Interviewer: The target is a UPF0033 domain-containing protein from Hyphomicrobiales, possibly just one domain of it: MENHRQLISDQENTPVYDLRGLKCPLPVLKTRNRLEKMASGALLWVEATDPLSGIDLPHFCVQEGHSLIAQEREGTLHRFLIRRK

The starting binder is a nanobody: DVQLVESGGGLVQPGGSLRLSCAASGFTINDYIMGWFRQAPGKEREFIGAIMPRSDKAYYAVSEKGRFTISRDNSKNTLYLQMNSLRPEDTAVYYCAAIDDDDYSSSGETDIYWGQGTLVTVSS

Where do they meet?

Designer: Mainly along a helical face of the target. Numbering each chain sequentially, without an antibody scheme, the nanobody's Ile33, Phe37, Phe47, Ala50, Ile99 and Ile112 cover a hydrophobic patch formed by target Pro25, Leu26 and Leu29. Its binding loops, the CDRs, also reach the target's polar Lys30, Arg32, Asn33 and Lys37. All structures and outcomes here are computed, not measured.

Interviewer: What happens with P53L in CDR2 and S107E in CDR3?

Designer: Predicted binding is weaker. Binder Pro53 rests against target Asn33, while Ser107 has no stable partner. The candidate cannot be placed reliably, so its contacts offer no explanation.

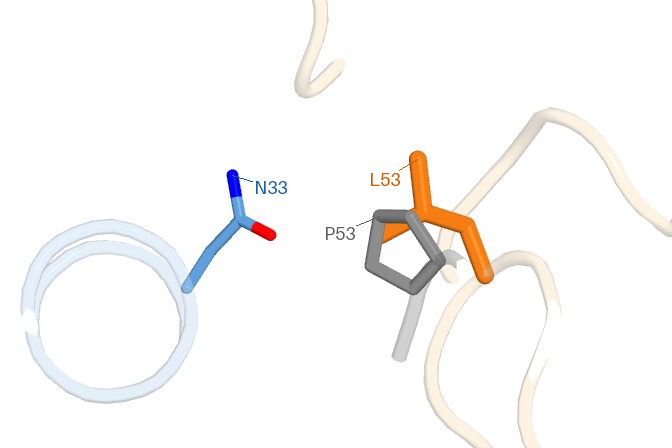
P53L beside target Asn33, with the old side chain gray, the new one orange and target residues blue. Throughout, dashed lines are the polar contacts of just the one model drawn; the discussion ignores those that don't recur across predictions.

Interviewer: And I33Q in CDR1, with S105H in CDR3?

Designer: The modelled interface deteriorates sharply. Binder Ile33 lies against target Leu29 and Asn33, whereas Ser105 only grazes target Asp18. Polar glutamine may cover the leucine poorly, but no dependable pose emerges to show it.

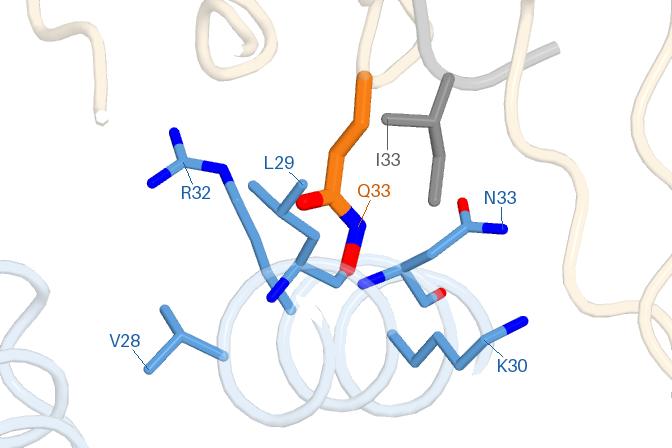
I33Q with target Leu29, Asn33 and their neighbours.

Interviewer: What about A50L in CDR2, with S105K?

Designer: Predicted binding is much weaker. The binder's small Ala50 sits against target Leu29, where leucine might be crowded. That is an inference, since the placement is uncertain and position 105 changes too.

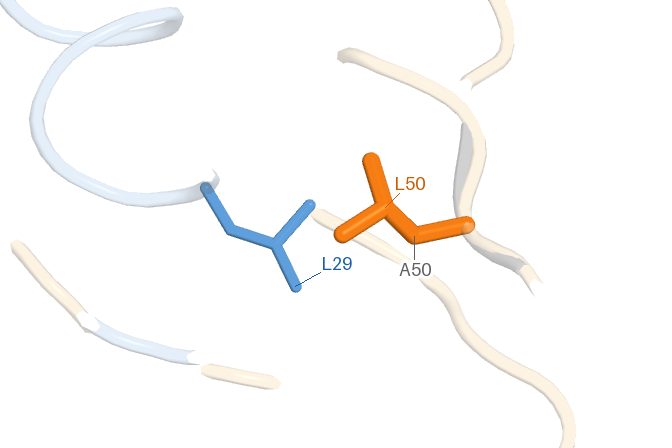
A50L near target Leu29, with the candidate laid onto the earlier pose.

Interviewer: How do R54Y in CDR2 and D103P in CDR3 fare?

Designer: The modelled interface improves, making this the current lead. Neither residue at binder position 54 holds a steady contact. Asp103 only brushes the target, but Pro103 nestles against target Asn33, Arg34 and Lys37, with a backbone hydrogen bond to Arg34. Binder Tyr104 also reaches target Lys37, and Gly108 pairs its backbone with that of target Asp18. Proline may stiffen the loop into a useful shape, though neither change is tested alone.

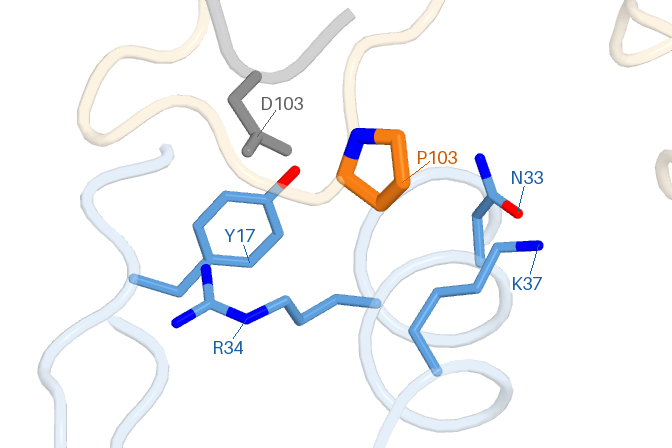
D103P with target Tyr17, Asn33, Arg34 and Lys37, the old binder laid onto the new pose.

Interviewer: What do I99L and S105R, both in CDR3, do?

Designer: They make predicted binding weaker than the current lead's. Binder residue 99 moves from target Leu26 to Lys30, and Arg105 loses serine's faint contacts. The pose shifts, with packing lost at target Pro25 and Leu29. Leucine is about as hydrophobic as isoleucine, so shape may matter here.

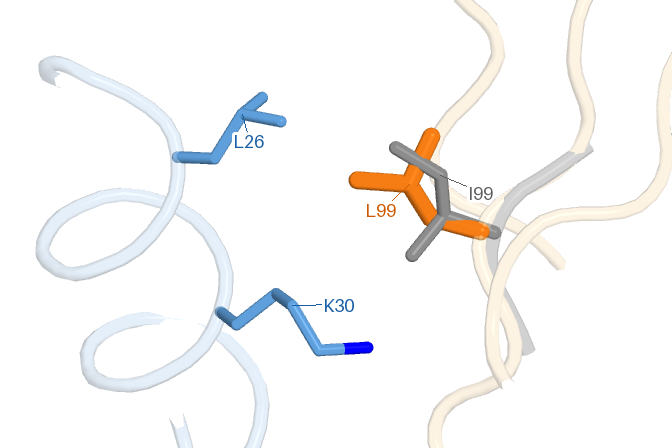
I99L with target Leu26 and Lys30, the old binder laid onto the new pose.

Interviewer: Take S55E in CDR2, with P103G and T110V in CDR3.

Designer: The modelled interface deteriorates. Binder Glu55 gains a salt bridge to target Arg32 but approaches the like-charged Glu36. Gly103 trades proline's contacts for a backbone hydrogen bond to target Tyr17, and Val110 trades a hydrogen bond to target Lys30 for packing. The backbone pairing with target Asp18 disappears. Repulsion or a looser loop could be responsible.

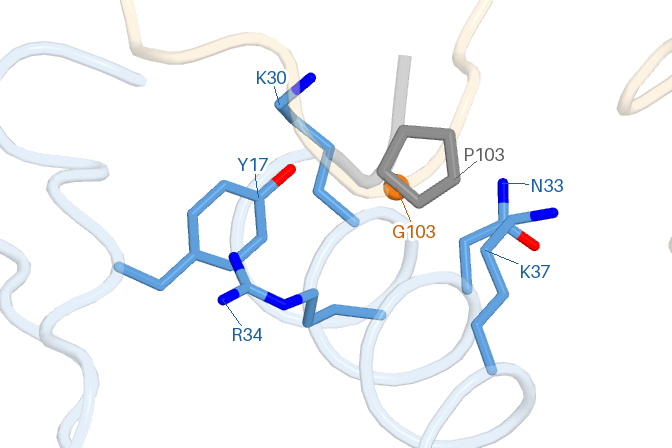
P103G among target Tyr17, Lys30, Asn33, Arg34 and Lys37.

Interviewer: And K57E in CDR2, with P103Y?

Designer: Predicted binding is far weaker. Binder Lys57 has no lasting contact, while Pro103 fits against the target helix. Tyrosine adds bulk and removes proline's backbone restraint, but without a reliable pose the cause stays open.

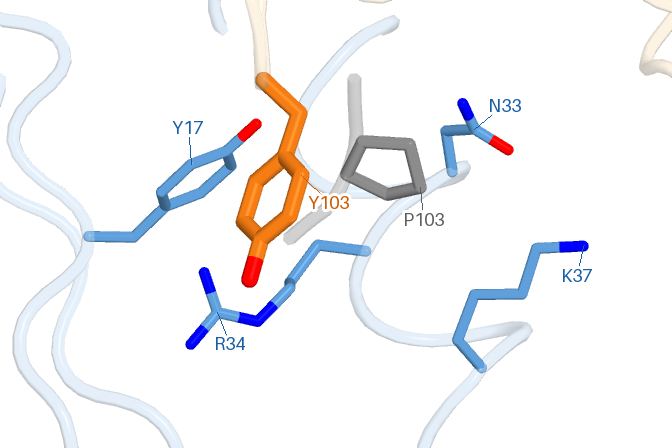
P103Y with target Tyr17, Asn33, Arg34 and Lys37, the candidate laid onto the earlier pose.

Interviewer: What comes of P53T, with G108A and T110E in CDR3?

Designer: Stronger predicted binding, so all three join the current lead. Where proline only skims target Asn33, binder Thr53 hydrogen-bonds to target Asn33 and Lys37 through both backbone and side chain. Its hydroxyl plausibly suits this polar stretch better than the earlier leucine. Ala108 keeps the backbone pairing with target Asp18 and adds packing against Tyr17 and Lys30. Binder Glu110 gives up a hydrogen bond to target Lys30 and leans on Leu26. No single change can take the credit.

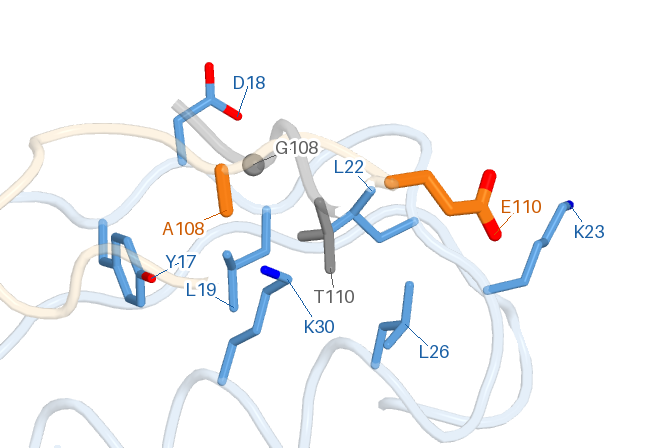
G108A and T110E with nearby target residues, including Tyr17, Asp18, Leu26 and Lys30.

Interviewer: What if T53P and P103D restore those starting residues?

Designer: The modelled interface deteriorates greatly. Binder Pro53 still touches target Asn33 but lacks threonine's hydrogen bonds, and Asp103 engages target Tyr17 instead of Arg34. The pose shifts, and binder Asp101 switches its salt bridge from target Lys30 to Lys37. This supports Thr53 and Pro103 jointly, without separating them.

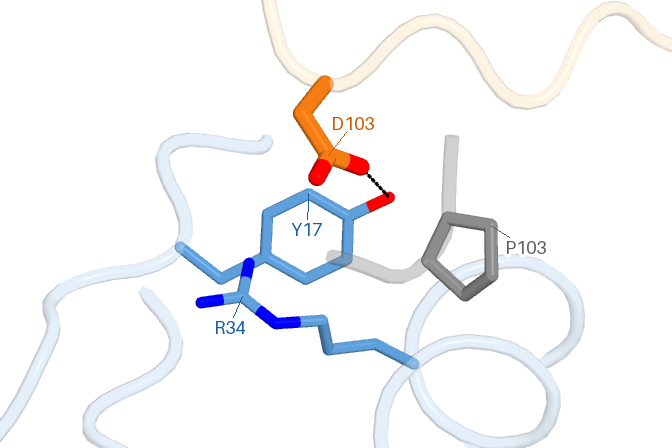
P103D with target Tyr17 and Arg34, the old binder laid onto the new pose.

Interviewer: How about D100G and Y104T in CDR3?

Designer: Predicted binding is stronger, and both carry forward. Binder Gly100 keeps the backbone hydrogen bond to target Lys30. Thr104 loses tyrosine's packing against target Lys37 and only grazes Arg34, while binder Asp101 and Pro103 also lose packing. These contacts do not explain the gain.

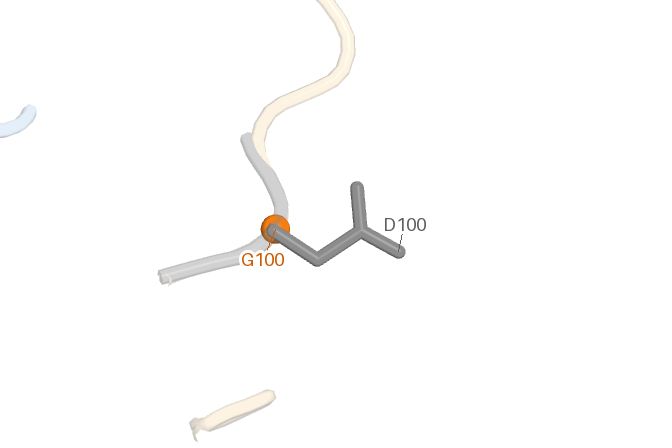
D100G, with no target residue close enough to draw.

Interviewer: And Y59Q in CDR2, with S105T and I112T in CDR3?

Designer: Against the current lead, the modelled interface deteriorates. Binder Gln59 hydrogen-bonds to target Arg32 but loses tyrosine's hold on Glu36. Thr105 drops the backbone hydrogen bond to target Arg34, and the smaller, more polar Thr112 leaves target Leu26. Binder Asp101 loses its salt bridge too. Any of these losses could contribute.

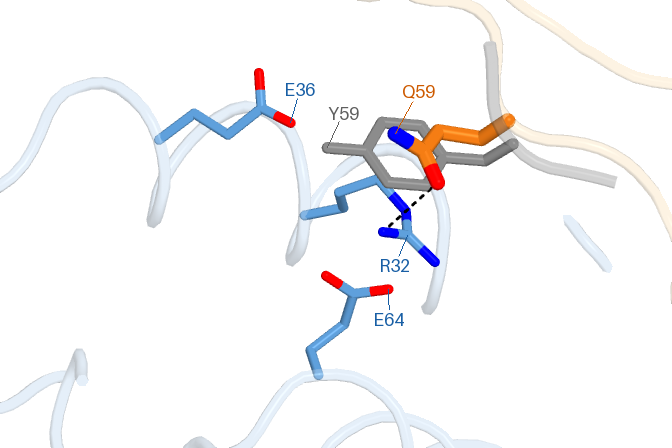
Y59Q with target Arg32, Glu36 and Glu64.

Interviewer: What follows from I99W and S107L?

Designer: Much weaker predicted binding. Binder Trp99 reaches target Leu29 as well as Leu26, and Leu107 touches target Asp18 as serine does. However, binder Glu110 and Ile112 come off target Leu26, and Ala108 comes off target Tyr17. The large ring may gain its contact by displacing its neighbours.

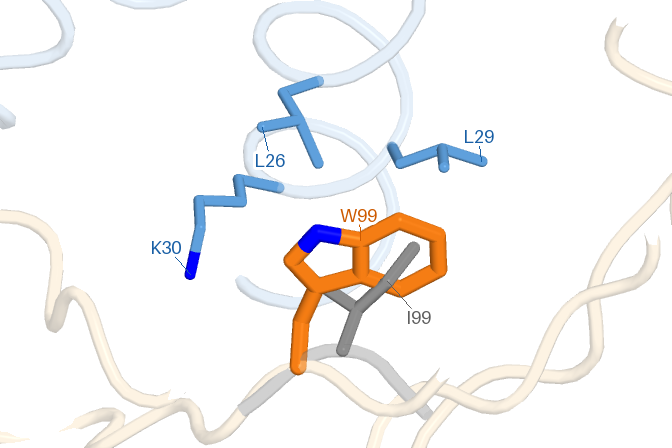
I99W with target Leu26, Leu29 and Lys30.

Interviewer: Consider I33N, with M52Q in CDR2.

Designer: The modelled interface deteriorates severely. In the current lead, binder Ile33 meets target Asn33, and Met52 stretches across target Arg32, Asn33 and Glu36. Amides may replace that nonpolar packing poorly, although the candidate has no trustworthy pose.

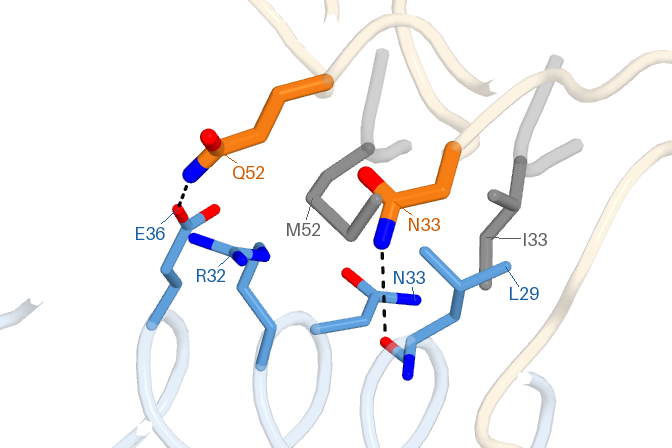
M52Q and I33N with target Leu29, Arg32, Asn33 and Glu36.

Interviewer: What about I33Y and Y59K, with S106V in CDR3?

Designer: Predicted binding is far weaker, and the placement is unresolved. Tyrosine enlarges the side chain facing target Asn33, while lysine could put positive charge beside target Arg32. Valine might disturb the backbone pairing of binder Ser106 with target Asp18. These remain guesses.

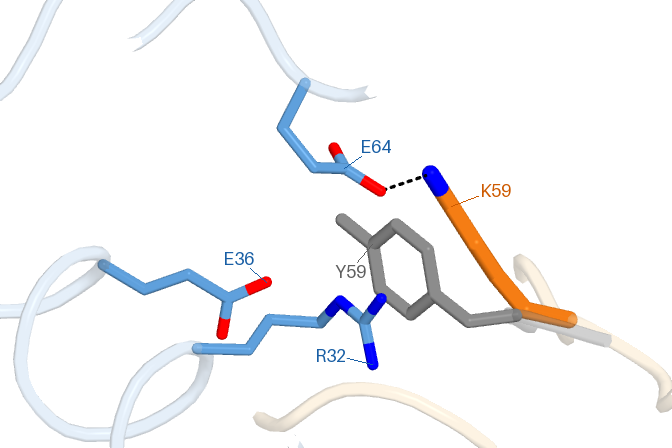
Y59K with target Arg32, Glu36 and Glu64.

Interviewer: And Y59E with P103M?

Designer: The modelled interface deteriorates markedly. Binder Glu59 forms a salt bridge with target Arg32, but loses tyrosine's hydrogen bond and sits near target Glu36 and Glu64, which probably repel it. Met103 lies against target Tyr17 and Arg34 without proline's backbone hydrogen bond. The binder also loses the Asp101 salt bridge and the backbone bonds from Ser105 and Ser106.

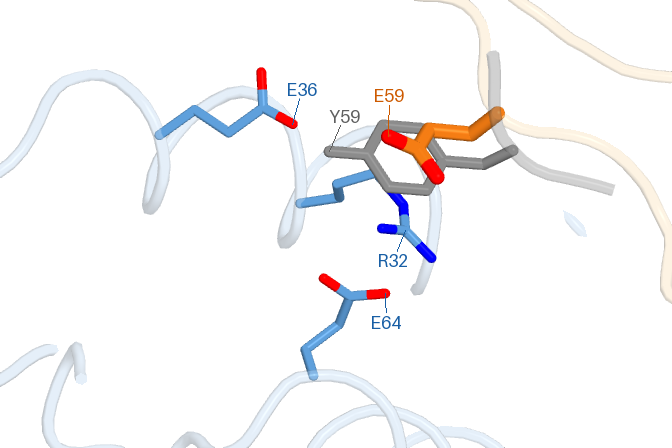
Y59E with target Arg32, Glu36 and Glu64.

Interviewer: How does I33S fare with E109W in CDR3?

Designer: Predicted binding is much weaker. Serine shrinks the side chain facing target Asn33, and bulky tryptophan replaces a glutamate that scarcely reaches target Leu22 and Lys30. With no settled pose, their effects cannot be traced.

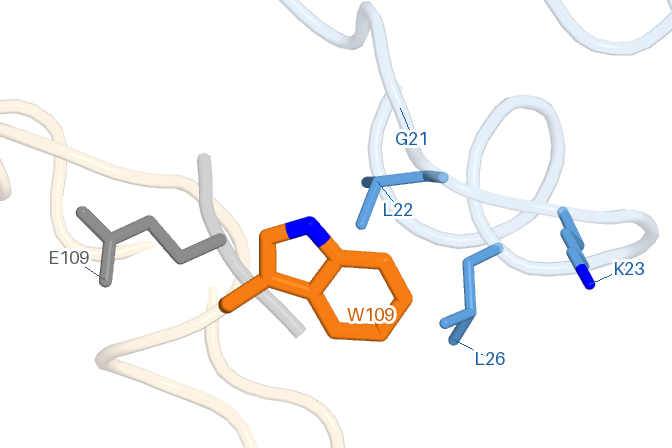
E109W with target Gly21, Leu22, Lys23 and Leu26.

Interviewer: Which design comes out best overall?

Designer: The one carrying P53T, R54Y, D100G, D103P, Y104T, G108A and T110E. Its interface is confidently modelled, and predicted binding is far stronger than at the start.

Its sequence is: DVQLVESGGGLVQPGGSLRLSCAASGFTINDYIMGWFRQAPGKEREFIGAIMTYSDKAYYAVSEKGRFTISRDNSKNTLYLQMNSLRPEDTAVYYCAAIGDDPTSSSAEEDIYWGQGTLVTVSS

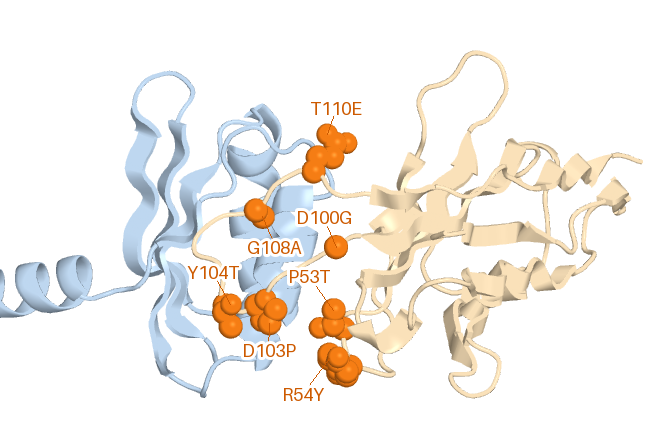
The final complex, with the target pale blue, the binder pale orange and side chains that differ from the start as orange spheres.

Interviewer: So what does this target want from a binder?

Designer: The predictions favor fitted hydrophobic cover, with binder Phe37 and Phe47 over target Pro25, and binder Ile99 and Ile112 over target Leu26. Along the helix's polar stretch, they favor nonpolar packing from binder Ile33 and Met52, a small hydrogen-bonding side chain at 53, and a tyrosine at 59 spanning target Arg32 and Glu36.

In CDR3, they favor acidic Asp101 opposite target Lys30, proline at 103 and a small residue at 108, in a loop whose backbone bonds to target Asp18, Lys30 and Arg34.

Because the changes come in groups, the cautions are tentative. The predictions disfavor replacing binder Ile33, adding bulk at 50 or 99, and placing glutamate at 55 or 59, where a salt bridge to target Arg32 brings acidic neighbours with it.